# Mutating an antibody Fv against a DUF6456 protein

The target was a DUF6456 domain-containing protein from Hyphomicrobiales: MASRGVLDPAQVAAADRFRALFEAMGGKGAGAIDYGRERVDGGKAREPITERQMNAGRELARCRDLLGARLYGLVCAVCGEGYALHEVAGKEKRARLVAADMLRMGLDDLAAMWRLATRR

The starting antibody Fv was: VH: EVQLVQSGAEVKKPGSSVKVSCKASGYTFLWHQISWVRQAPGQGLEWMGEINLIVGLVYYAQKFQGRVTITADESTSTAYMELSSLRSEDTAVYYCARGMRSSPYAFDYWGQGTLVTVSS VL: NFMLTQPHSVSESPGKTVTISCTRSSGSIRSNTVQWYQQRPGSAPTTVIYRYNKRLSGVPDRFSGSIDSSSNSASLTISGLKTEDEADYYCQSWDSDVSEDVFGGGTKLTVL

In silico complex, binder last:
Amino acid sequence: MASRGVLDPAQVAAADRFRALFEAMGGKGAGAIDYGRERVDGGKAREPITERQMNAGRELARCRDLLGARLYGLVCAVCGEGYALHEVAGKEKRARLVAADMLRMGLDDLAAMWRLATRR
Amino acid sequence: EVQLVQSGAEVKKPGSSVKVSCKASGYTFLWHQISWVRQAPGQGLEWMGEINLIVGLVYYAQKFQGRVTITADESTSTAYMELSSLRSEDTAVYYCARGMRSSPYAFDYWGQGTLVTVSS
Amino acid sequence: NFMLTQPHSVSESPGKTVTISCTRSSGSIRSNTVQWYQQRPGSAPTTVIYRYNKRLSGVPDRFSGSIDSSSNSASLTISGLKTEDEADYYCQSWDSDVSEDVFGGGTKLTVL
């Protein structure tokens, strides 16, 4: 369960930043980015939000490249979608412990990539 | 729409092995557990094992421990169940079933089933 | 290890109500959630009830689930029986002590 208070400040900061990127993409991961859809030029269809979404998409793609599919999927589910860790890790106790360790490792990697506060 | 499409029927000799595939589509493969359940002719449902794709763990019913191997290929969204040292008692329809993300104790979608006949 | 016991068969007339029981042999029925599956002849199972009493999307509201701690059982109730309800019904629950799913033996519902 990601809310157990076992995350250190750098991990929390990484989770918060990931969630902000995930929400900027409308809850989509990097693999779901629709680069082919353009707004029709009917006046003011082009907005700064489009640039923000493209920047978030690129950053999420970096997260996926860094973490790999499995860790990225876990971080998406817990930090992006907001599922409780036990909902994602399933019914078996060993799987829940492994999922908790995986989440911490993934957030450590993101914190390092973003140069967030180091653990002491 | 969620679909689980299984490989075709097989006829096997005693002592050989069978590997049944289950191709998933319509959802994010990594986020749902896949169980294997079999049903001998005229009999009830029997759980064989499950793969947790997020954490990469597999667990088996004690009855099948040592004879069953459950794997997955994330790049093709396909789960596999291999049963070795086949006996006539292994004649059954083999199903894959997807665990619900928010309630992992439940299966929400089932494959169409694969008949495996073990005969001389 | 626990078992889930179901009656072998039940029958009832169209329009009536039937209840199929699922009794847990050891430990509390409340320790792990109970699910219900329908299997028509020649077909794969489909899910009707999860978490004791929640219907899967698309399942008619004439299907309901309940639990009785005093008899250590769960029940599937089908009201307004239709001929298409004729099927085998299985309950299922997770055994956390041995990390295995347990299915009941199944109940054949005949709609007369």
């Amino acid at each position: 369960m990601a809310s157990r208070g076992v995350l250190d400040p750098a991990q929390v900061a990484a989770a918060d930043r990931f969630r902000a990127l995930f929400e900027a993409m409308g809850g989509k991961g990097a693999g779901a980015i629709d680069y082919g859809r353009e707004r029709v030029d009917g006046g003011k269809a082009r907005e700064p939000i489009t640039e923000r979404q493209m920047n978030a998409g690129r950053e999420l793609a970096r997260c996926r490249d860094l973490l790999g599919a499995r860790l990225y999927g876990l971080v998406c589910a817990v930090c992006g979608e907001g599922y409780a860790l036990h909902e994602v890790a399933g019914k078996e106790k060993r799987a829940r412990l492994v999922a908790a360790d995986m989440l911490r490792m993934g957030l450590d990697d993101l914190a390092a990539m973003w140069r967030l506060a180091t653990r002491r | 729409e969620v679909q689980l499409v299984q490989s075709g029927a097989e006829v096997k000799k005693p002592g050989s092995s069978v590997k049944v595939s289950c191709k998933a589509s319509g959802y994010t493969f990594l986020w749902h557990q896949i169980s294997w359940v079999r049903q001998a002719p005229g009999q009830g449902l029997e759980w064989m094992g499950e793969i947790n794709l997020i954490v990469g763990l597999v667990y088996y019913a004690q009855k099948f421990q040592g004879r069953v191997t459950i794997t997955a290929d994330e790049s093709t969204s396909t789960a596999y169940m291999e049963l070795s040292s086949l006996r006539s008692e292994d004649t059954a329809v083999y199903y894959c079933a997807r665990g619900m993300r928010s309630s992992p104790y439940a299966f929400d979608y089932w494959g169409q089933g694969t008949l495996v006949t073990v005969s001389s | 290890n626990f078992m889930l016991t179901q009656p072998h068969s039940v029958s009832e007339s169209p329009g009536k109500t039937v209840t199929i029981s699922c009794t847990r042999s050891s430990g509390s029925i409340r320790s792990n959630t109970v699910q219900w599956y329908q299997q028509r002849p020649g077909s794969a199972p489909t899910t009707v009830i999860y978490r004791y009493n929640k219907r899967l999307s698309g399942v008619p509201d004439r299907f309901s689930g309940s639990i009785d701690s005093s008899s250590n059982s769960a029940s599937l109730t089908i009201s307004g029986l239709k001929t298409e309800d004729e099927a085998d019904y299985y309950c299922q629950s997770w055994d956390s002590d041995v990390s295995e799913d347990v299915f009941g033996g199944g109940t054949k519902l005949t709609v007369l």

Antibody residues are labelled VH or VL and numbered sequentially along each chain. The site ran mainly from target Ala69 to Met102, across helices and loops. It mixed hydrophobic residues, including Leu74, Val88 and Val98, with charged ones such as Arg70 and the loop pair Lys91 and Glu92. All structures and binding outcomes here were predicted, and none was tested by experiment.

Step 1. VH Ile54 to Asp and VH Val55 to Tyr changed two neighbours in CDR-H2. Ile54 had rested against target Leu74 and Val88, and Val55 against target Ala95, Val98, Ala99 and Met102. The variant scored far below the starting design, which remained the parent sequence. No reliable binding pose emerged. A charge and a bulky ring probably fitted this hydrophobic surface poorly, though their effects could not be separated.

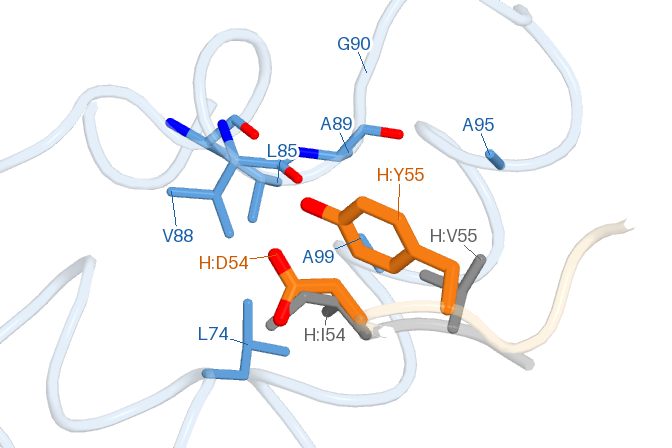
VH Ile54 to Asp and Val55 to Tyr, overlaid on the parent pose near target Leu74, Val88 and Ala95, with old side chains gray, new ones orange and target residues blue. Here and below, any dashes link polar atoms that lie close in one sampled model; the discussion ignores those that don't recur across predictions.

Step 2. VH Arg101 to Gln replaced a CDR-H3 residue that lay against target Tyr83 and hydrogen-bonded to it. Predicted binding was about the same, and the mutation was not kept. Gln still touched Tyr83 without the hydrogen bond, suggesting that this bond contributed little.

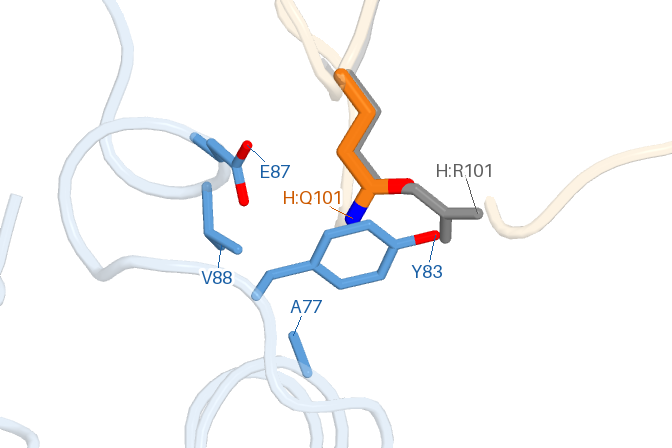
VH Arg101 to Gln, beside target Tyr83, Glu87 and Val88.

Step 3. VH Val58 to Leu was paired with VH Phe107 to Glu. The original residues only grazed target Arg94 and Lys91, respectively. The pair was predicted to diminish binding sharply, and the complex could not be modelled with confidence. Such faint contacts did not explain the drop. One possibility is that Phe107 supported the antibody's own structure in a way that a charged residue could not.

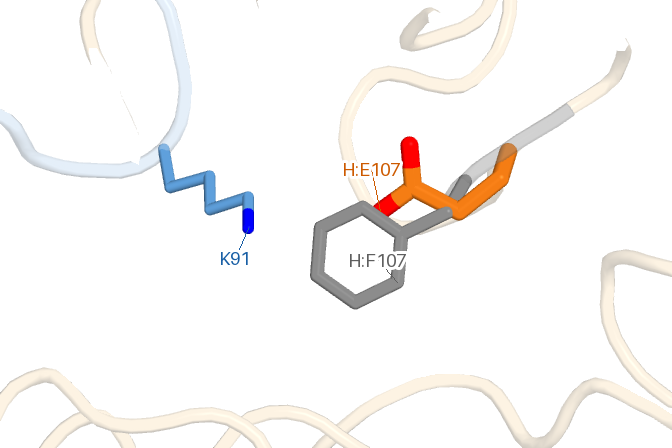
VH Phe107 to Glu, with target Lys91.

Step 4. VH Ile54 to Glu and VH Tyr59 to Arg altered the residue touching target Leu74 and Val88 and the one lying against target Glu92. This variant scored far below the parent sequence and had no dependable pose. As in step 1, an acid facing hydrophobic side chains was a plausible cause, but losing the tyrosine ring may also have mattered.

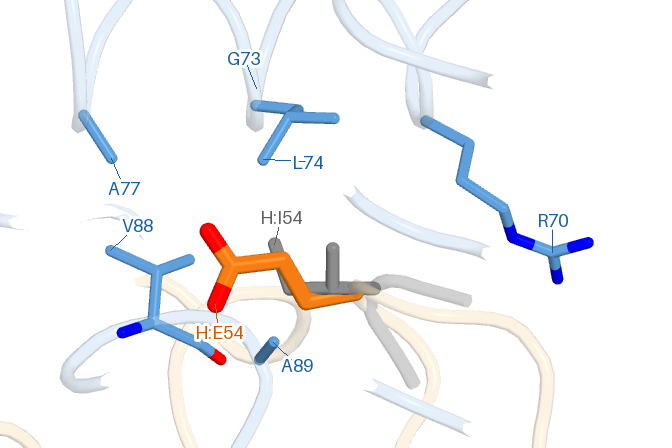
VH Ile54 to Glu, overlaid on the parent pose near target Arg70, Leu74 and Val88.

Step 5. VL Asp101 to Tyr changed a CDR-L3 residue that formed a salt bridge with target Lys91. On its own, this mutation was predicted to diminish binding greatly, leaving the pose uncertain. Tyrosine is larger and uncharged, so the lysine probably needed a compact acid here, even with its other partner, VH Glu50, still present.

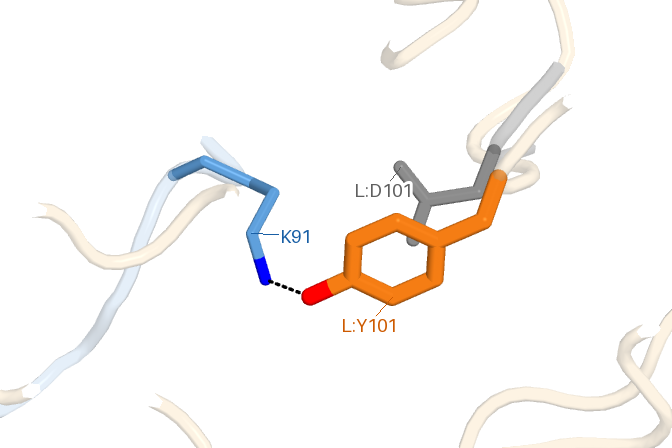
VL Asp101 to Tyr, next to target Lys91.

Step 6. VH Gln33 to Ile came with VL Trp94 to Asp. The glutamine had brushed target Val88, Ala89 and Gly90, while the tryptophan lay against target Lys91 and Glu92. The result scored below the parent sequence, and its contacts could not be assigned reliably. Trading a broad ring for an acid near Glu92 may have cost packing and added repulsion, although the VH mutation could have shared the blame.

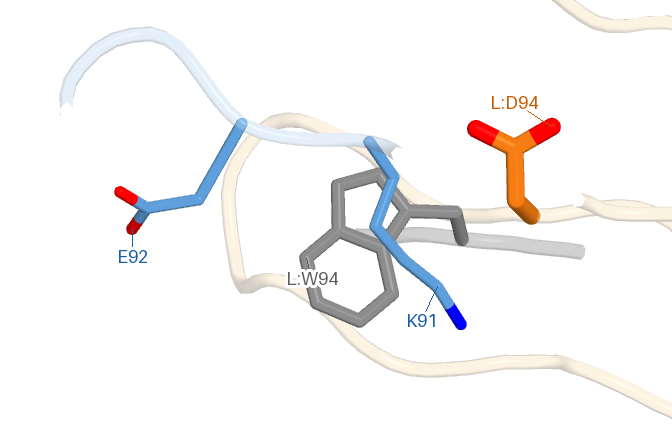
VL Trp94 to Asp, with target Lys91 and Glu92.

Step 7. VH Leu53 to Ala shortened a CDR-H2 residue whose backbone hydrogen-bonded to target Arg70. It was predicted to boost binding greatly, and the variant became the parent sequence. The backbone bond survived, while VH Trp31 gained contact with target Tyr83 and VH Arg101 with target Glu87. VH Glu74 lost its salt bridge to target Arg70, and VH Tyr105 its hydrogen bond to target Arg96. Removing unneeded bulk may have let the loops settle better against the site.

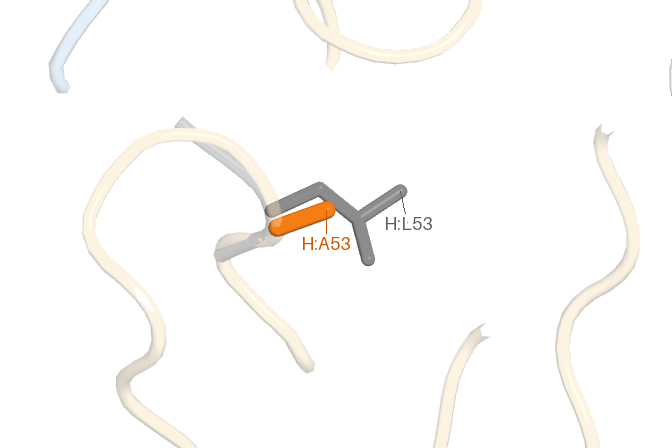
VH Leu53 to Ala, with no target residue near enough to be drawn.

Step 8. VH Thr28 to Ile and VH Tyr105 to Glu were made together. Thr28, in CDR-H1, had no lasting contact with the target, and Tyr105, in CDR-H3, leaned on target Lys91. The variant scored above the parent sequence, and both mutations were carried forward. Ile28 and VH Trp31 now met target Ala30, while Glu105 stayed against Lys91 and VH Pro104 joined it there. The added hydrophobic contact or the extra negative charge near the lysine could have helped, though no new salt bridge appeared.

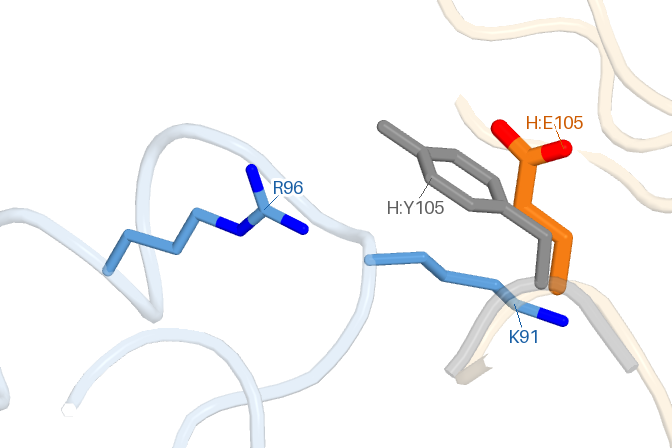
VH Tyr105 to Glu, near target Lys91 and Arg96.

Step 9. VH Leu57 to Asn accompanied VH Glu105 to Ile. The leucine had touched target Arg94 and Ala95, and the glutamate target Lys91. Together the mutations scored far below the parent sequence. Asn57 kept only Ala95, while Ile105 still reached Lys91. VH Gln33 picked up target Gly90, but VH Ile28 and Trp31 lost target Ala30, and VH Val55 lost target Met102. Thinner packing and the removal of an acid near the lysine were both plausible causes.

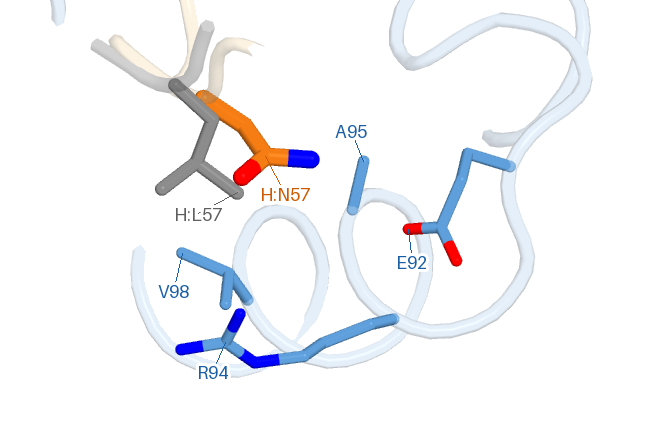
VH Leu57 to Asn, beside target Arg94, Ala95 and Val98.

Step 10. VH Leu57 to Glu was combined with VH Pro104 to Tyr. Leu57 had sat against target Arg94 and Ala95, and Pro104 against target Gly90 and Lys91. The combination was predicted to diminish binding. Glu57 formed a salt bridge with Arg94, and Tyr104 kept the proline's partners while adding target His86 and a hydrogen bond to target Arg96. However, VH Ala53 lost its bond to target Arg70, and VL Trp94 slipped off target Glu92. The new contacts apparently did not repay these losses, or the loss of leucine's packing and proline's rigidity.

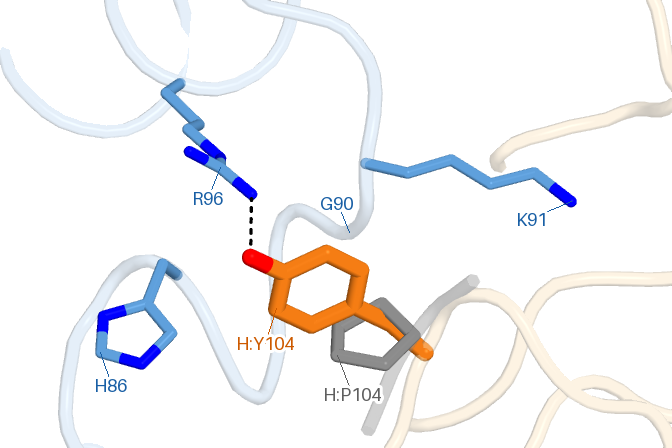
VH Pro104 to Tyr, among target His86, Gly90, Lys91 and Arg96.

Step 11. VH Arg101 to Ile replaced a side chain that now touched target Glu87 as well as bonding to target Tyr83. The variant scored about level with the parent sequence and was set aside. Ile101 lay against target Tyr83 and Val88, and VL Trp94 gained a hydrogen bond to the target Lys91 backbone. Meanwhile, VH Ile54 lost Val88 and VH Pro104 lost Lys91, so gains and losses may have cancelled.

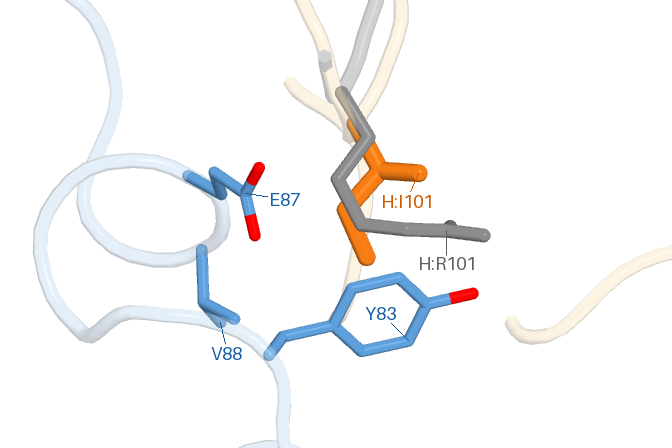
VH Arg101 to Ile, with target Tyr83, Glu87 and Val88.

Step 12. VH Val58 to Thr and VL Trp94 to Tyr changed one residue without a stable target contact and another spanning target Lys91 and Glu92. Predicted binding hardly moved, and the parent sequence stayed. Thr58 also made no lasting contact. Tyr94 held on to Lys91 but not Glu92, which also lost its hydrogen bond with VL Ser99. An aromatic ring against the lysine seemed to be the more important feature.

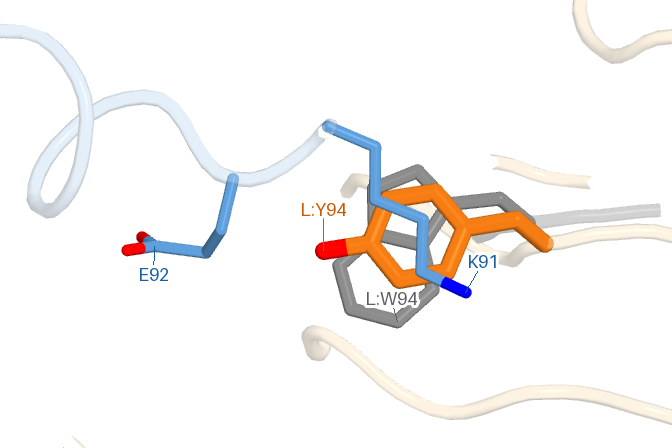
VL Trp94 to Tyr, beside target Lys91 and Glu92.

Step 13. VH Gly56 to His added a side chain where CDR-H2 had only skimmed target Arg70. It scored on a par with the parent sequence and was not retained. His56 pressed against Arg70 and hydrogen-bonded to it, but VH Ala53 lost its own bond to that arginine and VH Ile54 lost target Val88. The histidine appeared to exchange one set of contacts for another of similar value.

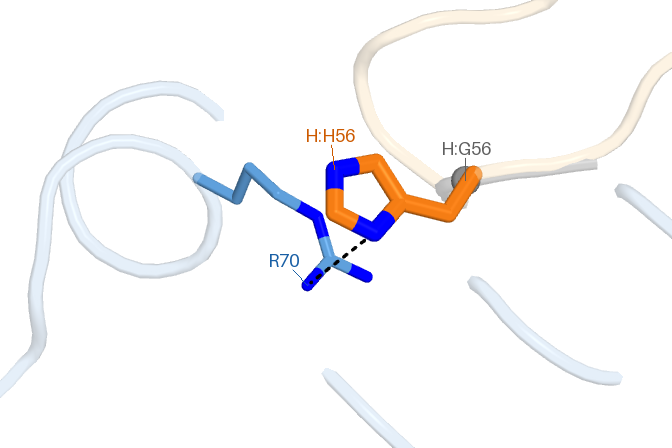
VH Gly56 to His, next to target Arg70.

Step 14. VH Glu50 to Asp and VL Trp94 to Val shortened two residues around target Lys91. Glu50 had formed a salt bridge with it, and Trp94 had covered both it and target Glu92. The variant scored far below the parent sequence. Asp50 kept the bridge, while Val94 touched only Lys91. The target Val88 backbone gained a hydrogen bond with VH Asn52 but lost one with VH Gln33, and VH Ile28 and Trp31 left target Ala30. Either smaller side chain may have shifted how the whole antibody sat.

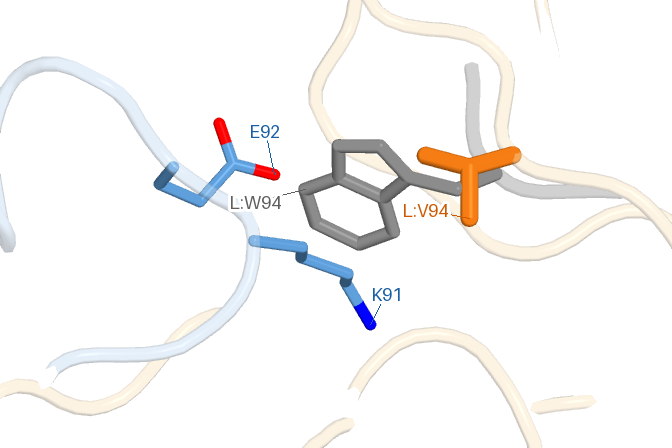
VL Trp94 to Val, near target Lys91 and Glu92.

Step 15. VH Trp31 to Asn was paired with VH Arg101 to Tyr. Trp31 had contacted target Ala30, Cys76, Ala77, Glu81 and Tyr83 and hydrogen-bonded to the target Gly73 backbone, while Arg101 engaged target Tyr83 and Glu87. The pair was predicted to diminish binding severely. Asn31 made no persistent contact, and VH Ile28, Gln33 and Ile54 lost their links to target Ala30, Val88 and Leu74, respectively. Tyr101 met Tyr83 and Val88, VH Ser102 reached Tyr83, and VL Trp94 bonded to the target Lys91 backbone. Since position 101 had tolerated other residues, the missing tryptophan was the likelier cause.

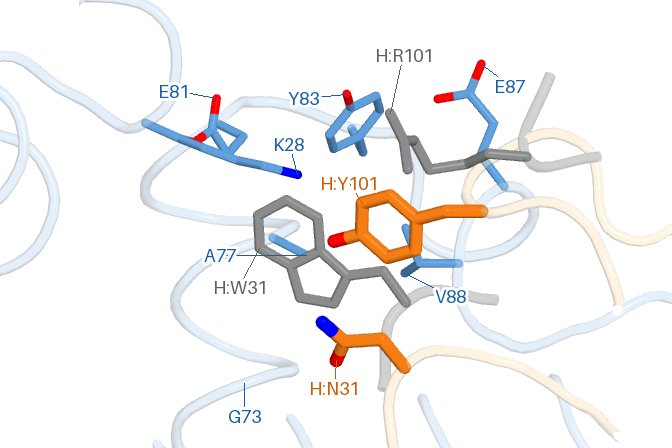
VH Trp31 to Asn and Arg101 to Tyr, with target Gly73, Ala77, Glu81, Tyr83 and Val88.

Step 16. VH Arg101 to Asn came with VL Lys54 to Glu. The arginine had engaged target Tyr83 and Glu87, whereas the lysine, in CDR-L2, had no regular target partner. This variant scored above the parent sequence, and both mutations were kept. Asn101 stayed against Tyr83 and hydrogen-bonded to the Glu87 backbone, while VL Glu54 made no lasting contact. The short amide may have suited that backbone, but a longer-range charge effect from the VL mutation could not be excluded.

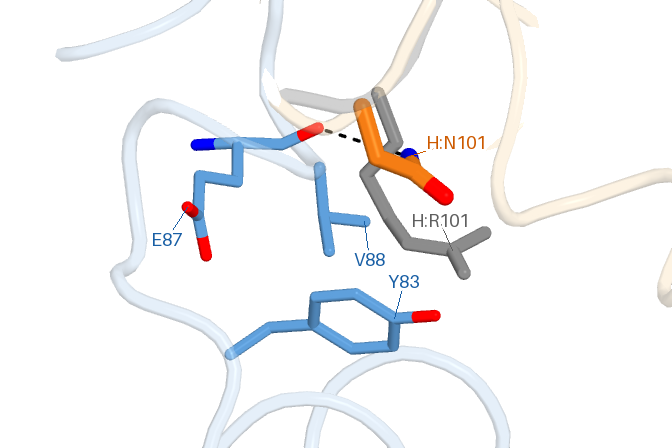
VH Arg101 to Asn, beside target Tyr83, Glu87 and Val88.

The step 16 variant ranked best overall, scoring far above the start with a confidently predicted interface. It carried VH Thr28 to Ile, Leu53 to Ala, Arg101 to Asn and Tyr105 to Glu, plus VL Lys54 to Glu.

Its sequence was: VH: EVQLVQSGAEVKKPGSSVKVSCKASGYIFLWHQISWVRQAPGQGLEWMGEINAIVGLVYYAQKFQGRVTITADESTSTAYMELSSLRSEDTAVYYCARGMNSSPEAFDYWGQGTLVTVSS VL: NFMLTQPHSVSESPGKTVTISCTRSSGSIRSNTVQWYQQRPGSAPTTVIYRYNERLSGVPDRFSGSIDSSSNSASLTISGLKTEDEADYYCQSWDSDVSEDVFGGGTKLTVL

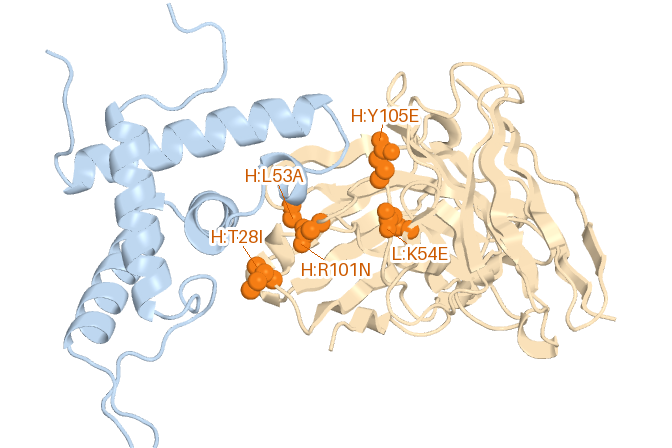
The final complex, with the target pale blue, the antibody pale orange and side chains that differ from the start as orange spheres.

The predictions favored a binder that surrounded target Lys91 with acids and an aromatic ring. VH Glu50 and VL Asp101 supplied salt bridges, VH Glu105 sat alongside, and either Trp or Tyr served at VL 94. They also favored hydrophobic side chains at VH 54, 55 and 57 against the target's helices, and a broad Trp at VH 31, with VH Ile28 joining it on target Ala30. Small Ala was preferred to Leu at VH 53, where the backbone made the contact with target Arg70. VH 101 accepted several side chains against target Tyr83, with Asn in the best design.

The clearest thing to avoid was replacing the acid at VL 101 with a bulky neutral ring. Paired mutations also argued, less directly, against acids at VH 54 or 107, a large ring at VH 55 or 104, polar residues at VH 57, and small side chains at VH 31 or VL 94. Extra hydrogen bonds and salt bridges did not reliably improve predicted binding when they displaced contacts elsewhere.